# Fitting a helical minibinder to a Terrabacteria growth inhibitor

Let's begin with a tryptophan. It sits on a loop of our target, a growth inhibitor from the Terrabacteria group, and offers a broad aromatic face to a partner. The site also takes in strand residues, a helix and the tail that follows it.

Here is the target, possibly one domain of the full protein: MFRPDLLSSRDVILVALPGHIPRRHEQQGNRPVIVIGLPWGEVRYPMLIVVPLTTQTGLWSRQNPSLYPCLEAGVGGLPQPSIVLLDQLRSIDPRRVLAYLGTLTPEQYIPIQSGLMQLCSQASIN

And here is our starting binder, 90 residues long: SSRQFEKALDTVDPNDTDNVEQVAILITNSLLLLLAAIAEARSNPGVSEETKQKIRDHIQALKEALEDQKSSKKIKAVVKTGKALARAMQ

The predicted pose of the binder on its target:
Amino acid sequence: MFRPDLLSSRDVILVALPGHIPRRHEQQGNRPVIVIGLPWGEVRYPMLIVVPLTTQTGLWSRQNPSLYPCLEAGVGGLPQPSIVLLDQLRSIDPRRVLAYLGTLTPEQYIPIQSGLMQLCSQASIN
Amino acid sequence: SSRQFEKALDTVDPNDTDNVEQVAILITNSLLLLLAAIAEARSNPGVSEETKQKIRDHIQALKEALEDQKSSKKIKAVVKTGKALARAMQ
Repeated sequence: MFRPDLLSSRDVILVALPGHIPRRHEQQGNRPVIVIGLPWGEVRYPMLIVVPLTTQTGLWSRQNPSLYPCLEAGVGGLPQPSIVLLDQLRSIDPRRVLAYLGTLTPEQYIPIQSGLMQLCSQASIN
Repeated sequence: SSRQFEKALDTVDPNDTDNVEQVAILITNSLLLLLAAIAEARSNPGVSEETKQKIRDHIQALKEALEDQKSSKKIKAVVKTGKALARAMQ
């Protein structure tokens, strides 16, 4: 049995996602995601905080590479170049985890950290 | 919870920035704390100006640490501002 309690940030895993990011696809099925961490606060069940990946590229990903970092094929066990969707950070039930694919090195993870920082900077407080 | 963040900080030696694994974990947990704090400050008008200043201090410390994750000084600043913010969130 896969042990979700052994997952940590920078892990790349395969998860079963209900129809979120590509609404018109059966991709409510299996998706790679990067583990960011655990949710804050009191929760009914332990959850994972993740960001999804897509192999689809376009002008949107090239025009905002801080929010949409590109990972080369082989990184994190990913078979194809993939785009990290940092603006779609979400929590998932660990029971949705299907497989471990790999782990990003700290150097490979830096763009994800920087993109998260950009999200924090865009959220103004007064 | 912010208490979980404080416990995670206790596992990191800010003087040993050659342990890149621990530094990456610290920075990621600090960003998650920051996101949570920003969300609270945006949705709750009762959040004090002191707490908002701690958010700003943590943002600045994180920006500097992301530029140079081997700097013990900058990592210590993340720990300090993170602890102050975490305590304010309790």

That tryptophan is target W40, and binder helices 1 and 2 both meet it. Helix 2 also reaches the target's strands at R10, I36 and I49, and runs along the target helix from P106 to C120. Binder helix 3 lies against target Q113, M117 and the tail around I125.

All the structures and shifts in binding we discuss come from computation, with nothing measured in a laboratory. Each mutant is built on the best design so far, which we call the reference, and compared with it. Changes are always in the binder.

## I38W/Q69I

Binder I38, on helix 2, rests against target C120 and A123, while the binder's loop residue Q69 hydrogen-bonds to target Q113. With I38W/Q69I, predicted affinity is far lower. The mutant cannot be placed reliably, so we have no new contacts to read. An oversized ring or a lost hydrogen bond could be responsible.

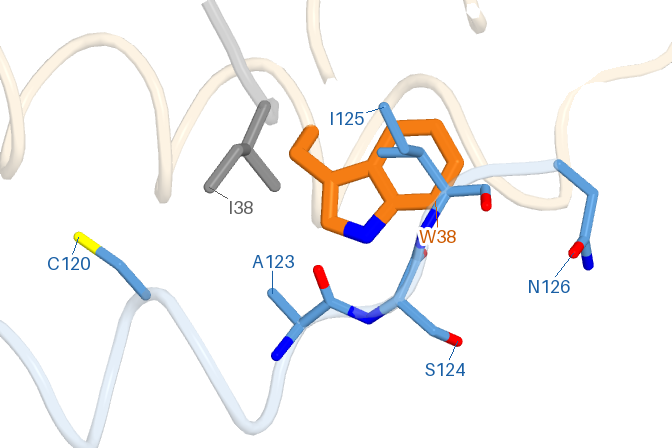
I38W is laid onto the earlier design's pose near target C120, A123 and I125, with the old side chain gray, the new one orange and target residues blue. These views use one predicted model apiece and draw its polar contacts as dashes; the text goes by what most predictions agree on, which may be fewer bonds.

## E21W/R42V

Both changes fall on helix 2, where E21 forms a salt bridge with target R10 and R42 grazes the target's tail. Predicted affinity comes out much lower, and the binding geometry is uncertain. Removing arginine's charge partner is a plausible cause, although we cannot separate it from R42V.

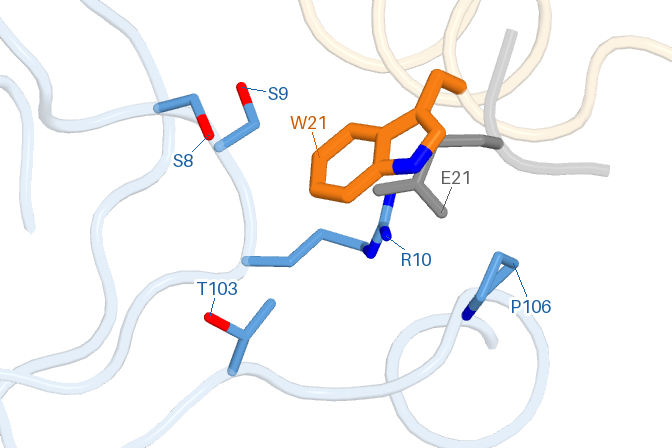
E21W is shown with target S9, R10 and P106.

## A24S/I59K

A24, on helix 2, only brushes target R10 and Q113, and I59, on helix 3, leans on target M117. This mutant has far higher predicted affinity and becomes the reference.

S24 meets target P106 and makes a backbone hydrogen bond with Q113. K59 keeps the M117 contact, reaches target S121 and hydrogen-bonds to the backbone of C120. Meanwhile, binder T28 switches its hydrogen bond from target Y109 to Q113. Lysine may suit the end of the target helix, where backbone carbonyls are available, but either change could supply the gain.

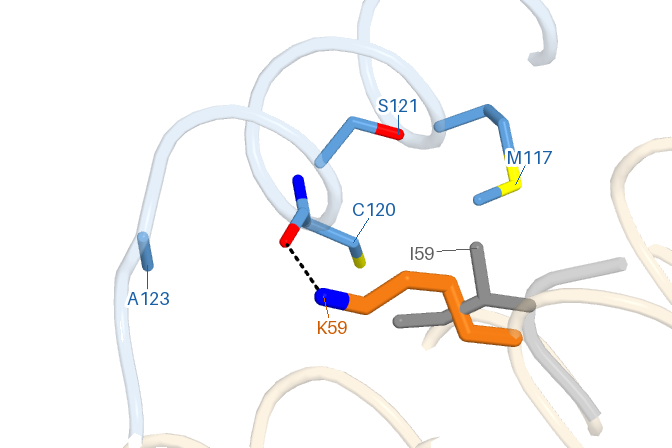
I59K is shown with target M117, C120 and S121.

## R56Q/A86I

On helix 3, R56 skims target I125; on helix 4, A86 touches target W40. Predicted affinity is essentially unchanged, and we keep the reference. Q56 and I86 repeat the old contacts, so the larger side chain at 86 apparently adds little.

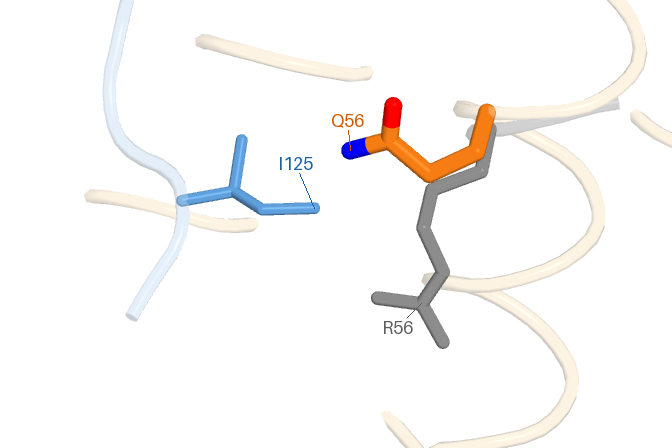
R56Q appears beside target I125.

## L31Q/A86L

L31 sits in the middle of helix 2, among target Q113, L116 and M117, and A86 is still beside W40. Here predicted affinity is lower. Q31 hydrogen-bonds to the Q113 backbone but loses M117, and binder S24 and T28 lose their bonds to Q113. Neither L86 nor binder F5 holds on to W40. A new polar bond may be poor payment for hydrophobic packing, though A86L could share the blame.

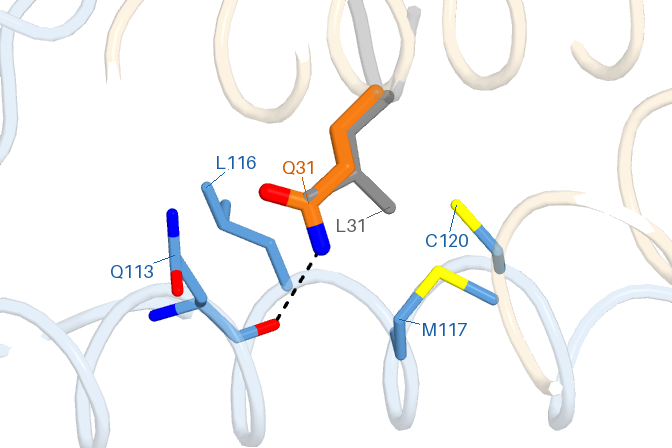
L31Q is drawn with target Q113, L116 and M117.

## L32N/L35V

Further along helix 2, L32 covers target I36, G37 and I49, and L35 meets target C120. The result is far lower predicted affinity, with no dependable model of the complex. Probably a polar amide is ill suited to that hydrophobic strand surface, and a shorter neighbor compounds the loss.

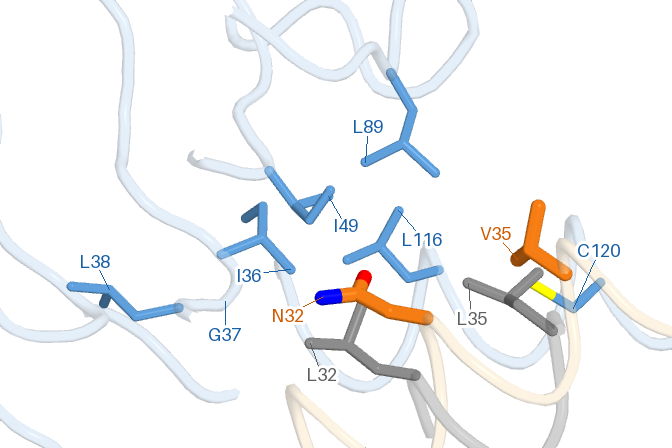
L32N and L35V are shown with target I36, G37, I49 and C120.

## L31A/R56Y

Now L31, which contacts target Q113, L116 and M117, becomes alanine, and R56, at the fringe of target I125, becomes tyrosine. Predicted affinity is much lower. A31 retains only L116, binder T28 loses its bond to Q113, and Y56 stays peripheral. The likeliest explanation is the space left where leucine's side chain was.

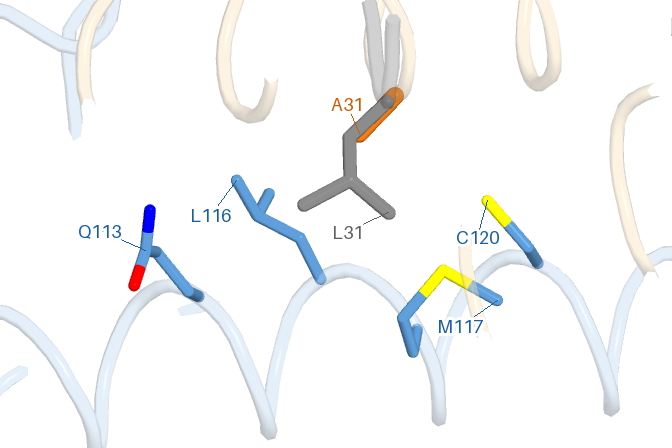
L31A appears with target Q113, L116 and M117.

## S2M/L35V

S2, at the start of helix 1, touches target W40, while L35 lies against target C120. For this pair, predicted affinity is lower. Both new residues make only glancing contact with those partners, and binder L31 loses target L116. Valine is shorter than leucine and less comfortable in a helix, which may loosen the fit, although S2M may contribute.

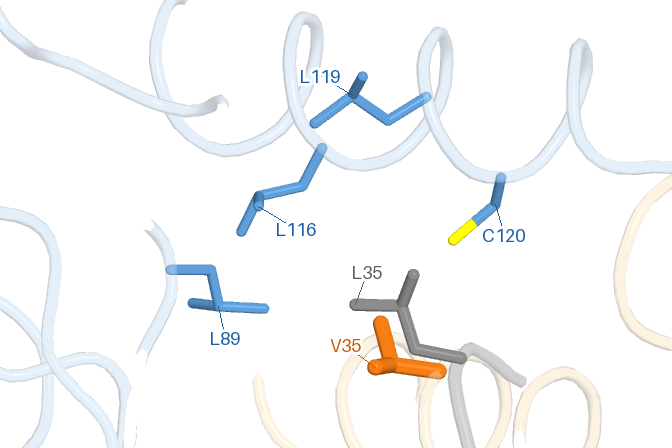
L35V is drawn with target L116, L119 and C120.

## L33Y/L62T

L33, on helix 2, rests on target W40, and L62, on helix 3, just reaches target M117. Predicted affinity is higher, so both changes enter the reference.

Curiously, Y33 and T62 only brush those same partners. The added contacts lie elsewhere: binder L35 with target L119, K59 with target C120, and K63 with target M117. The helices may settle a little differently, but the changed residues' own contacts don't explain the gain.

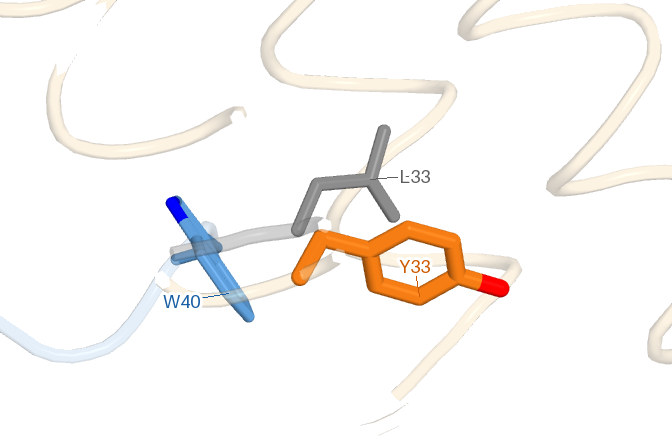
L33Y is shown beside target W40.

## K52H/L66F

Both positions belong to helix 3, with K52 against target I125 and L66 against target Q113, S114 and M117. We get lower predicted affinity. F66 keeps those partners and adds target I110, but H52 has no lasting contact. Binder I38 and A41 also lose I125, and hydrogen bonds to the tail rearrange. Perhaps disturbing the tail costs more than the ring brings.

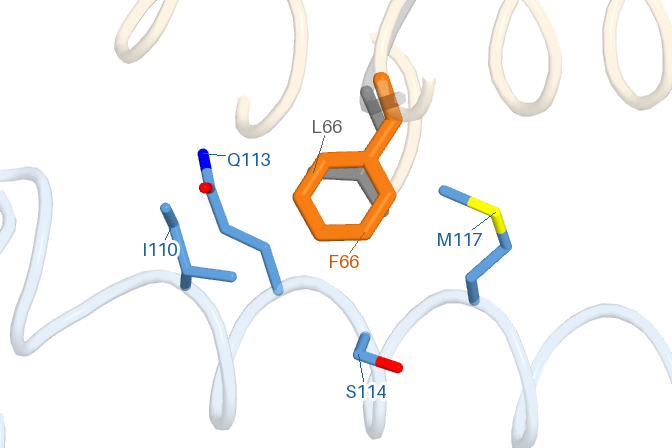
L66F appears with target I110, Q113, S114 and M117.

## A8Y/I25D

Neither A8, on helix 1, nor I25, on helix 2, has a consistent partner on the target. Changing them gives higher predicted affinity, and this mutant is our new reference.

Y8 lies against target W40, D25 forms a salt bridge with target R10, and binder S24 adds a hydrogen bond to Q113. An aromatic ring beside tryptophan and a carboxylate beside arginine both make chemical sense, so either or both may help.

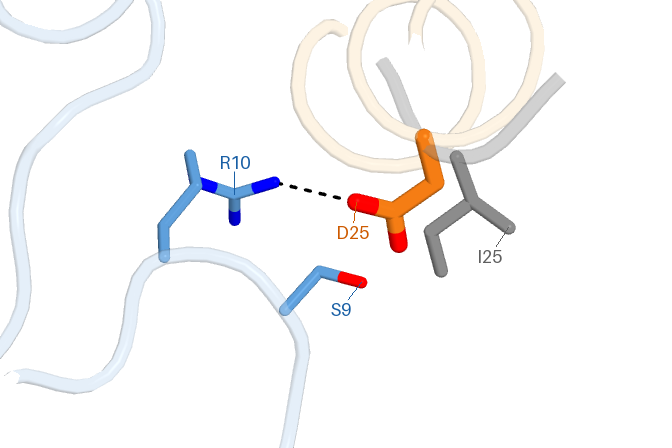
I25D is drawn with target S9 and R10.

## L31I/E49N

We return to L31, among target Q113, L116 and M117, and pair it with E49, a helix 3 residue that grazes target N126. Predicted affinity stays about level, and the reference stands. I31 keeps leucine's partners, while N49 makes no sustained contact. A hydrophobic side chain of the same size seems acceptable at 31.

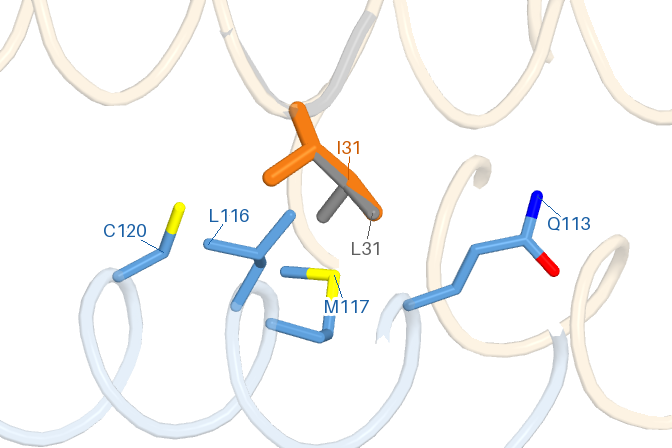
L31I is shown with target Q113, L116 and M117.

## L31Y/L66N

This time L31, in that same setting, becomes tyrosine, and L66, which touches target Q113, becomes asparagine. Predicted affinity ends up far lower. Y31 meets target L116, M117 and C120 but leaves Q113, and N66 hardly reaches Q113 or S114. The ring may fit poorly in a leucine-sized space, though lost packing at 66 could matter too.

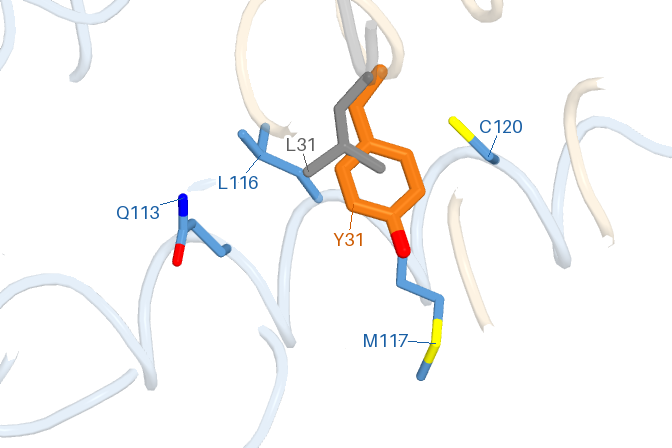
L31Y appears with target Q113, L116, M117 and C120.

## T28L/R56S

T28, on helix 2, nestles against target I36 and Y109 while hydrogen-bonding to Q113. R56 lightly contacts target I125 and N126. The mutant's predicted affinity is much lower. L28 still meets I36 and Y109 but has no hydroxyl for Q113, and S56 loses touch with the tail. Since the earlier R56Q mutant is about neutral, suspicion falls mainly on position 28.

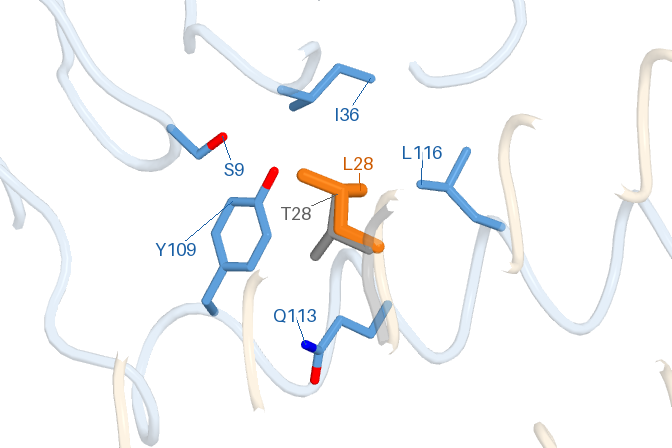
T28L is drawn with target I36, Y109 and Q113.

## L32H/L35V

In the current reference, L32 contacts target I36, and L35 contacts target L119 and C120. Replacing both leaves predicted affinity far lower. H32 trades I36 for target W40 and I49, V35 only skims L89 and C120, and binder N29 loses its hydrogen bond to W40. The milder loss with S2M/L35V suggests that histidine adds a cost, although that comparison involves an earlier reference.

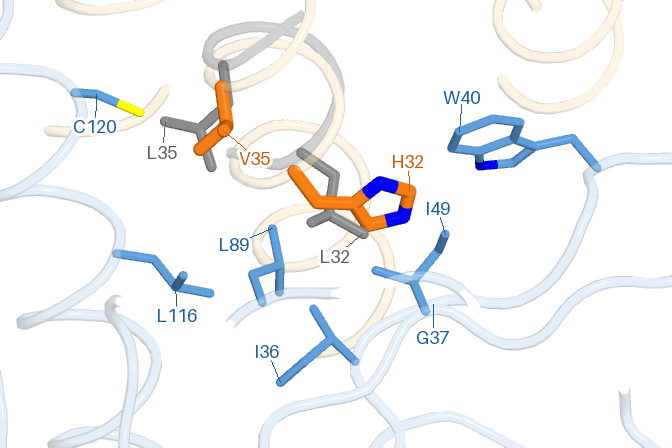
L32H and L35V are shown with target I36, W40, I49 and C120.

## Q4E/Y33F

Q4, on helix 1, touches target W40 and hydrogen-bonds to the backbone of target E42. Y33 by now also rests on W40. Predicted affinity hardly moves, so neither change is kept. E4 and F33 both stay against W40, while the E42 bond disappears. That bond and the tyrosine hydroxyl appear dispensable.

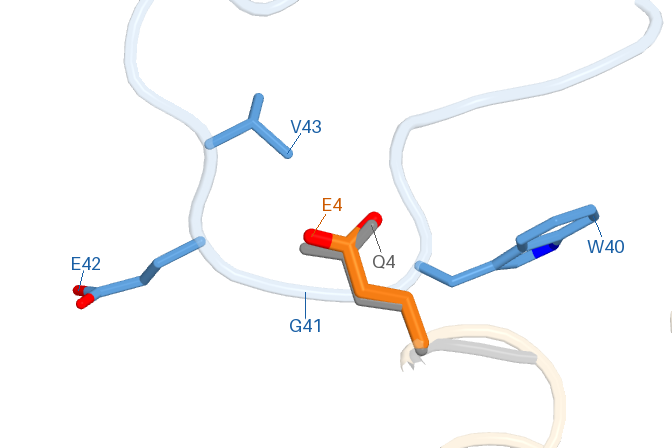
Q4E appears with target W40 and E42.

## L32A/I38V

Here we shorten L32, which meets target I36, and I38, which meets target C120, A123 and I125. Much lower predicted affinity follows. A32 loses I36 and merely brushes W40, while V38 keeps the tail but loses C120. Binder D25 gains a hydrogen bond to target S9, apparently too little to offset the missing hydrophobic contact.

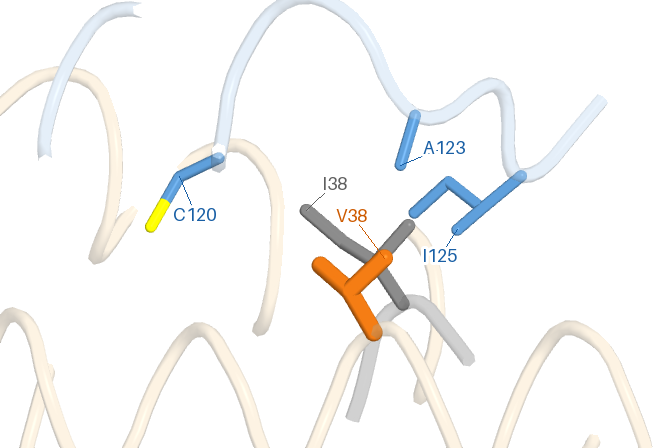
I38V is drawn with target C120, A123 and I125.

## L32W/K52I

L32, against target I36, now becomes tryptophan, and K52, in faint contact with target I125 and N126, becomes isoleucine. Predicted affinity is far lower than the reference's. I52 settles against I125, but W32 leaves I36 for target I49 and L89, and binder N29 loses its bond to W40 as Y33 loses its packing there. Position 32 seems to need leucine's shape as well as its hydrophobicity.

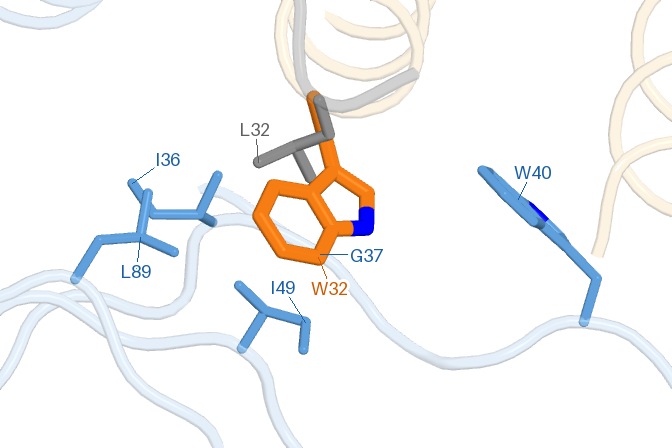
L32W is shown with target I36, W40, I49 and L89.

## A8Y/A24S/I25D/L33Y/I59K/L62T

The best design of the series combines A24S/I59K, L33Y/L62T and A8Y/I25D. Its predicted affinity is far higher than the starting binder's, and its interface is modelled with confidence.

Here is its sequence: SSRQFEKYLDTVDPNDTDNVEQVSDLITNSLLYLLAAIAEARSNPGVSEETKQKIRDHKQATKEALEDQKSSKKIKAVVKTGKALARAMQ

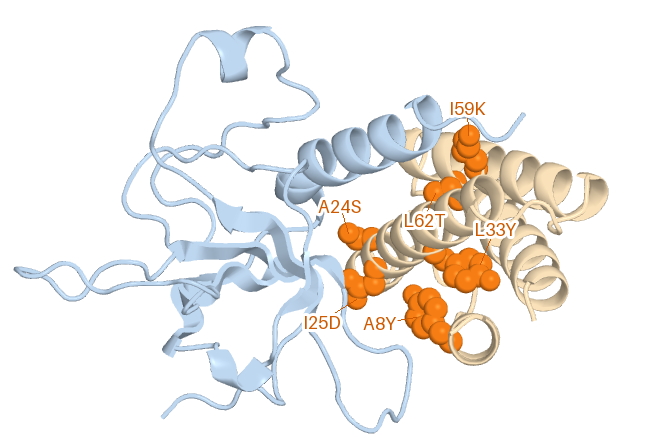
The whole final complex is shown with the target pale blue, the binder pale orange and side chains that differ from the start as orange spheres.

So what does this target want? Every mutant carries paired changes, so preferences at single positions remain inferences. Above all, the predictions favor an aliphatic stripe along binder helix 2: leucine or isoleucine at 31 against target L116 and M117, leucine at 32 against I36, leucine at 35 against L119 and C120, and isoleucine at 38 against C120 and the tail.

Around that stripe, they favor matched polar groups: acids at binder 21 and 25 for target R10, small hydroxyl side chains at 24 and 28 for target Q113, and lysine at 59 for the backbone of target C120. Aromatic rings at binder 8 and 33 appear to suit target W40, while helix 3 covers M117 and I125.

The predictions argue against shrinking the stripe, making it polar or crowding it with large rings. They also disfavor trading the polar contacts at binder 21 and 28 for hydrophobic bulk, or loosening the binder's hold on the target's tail.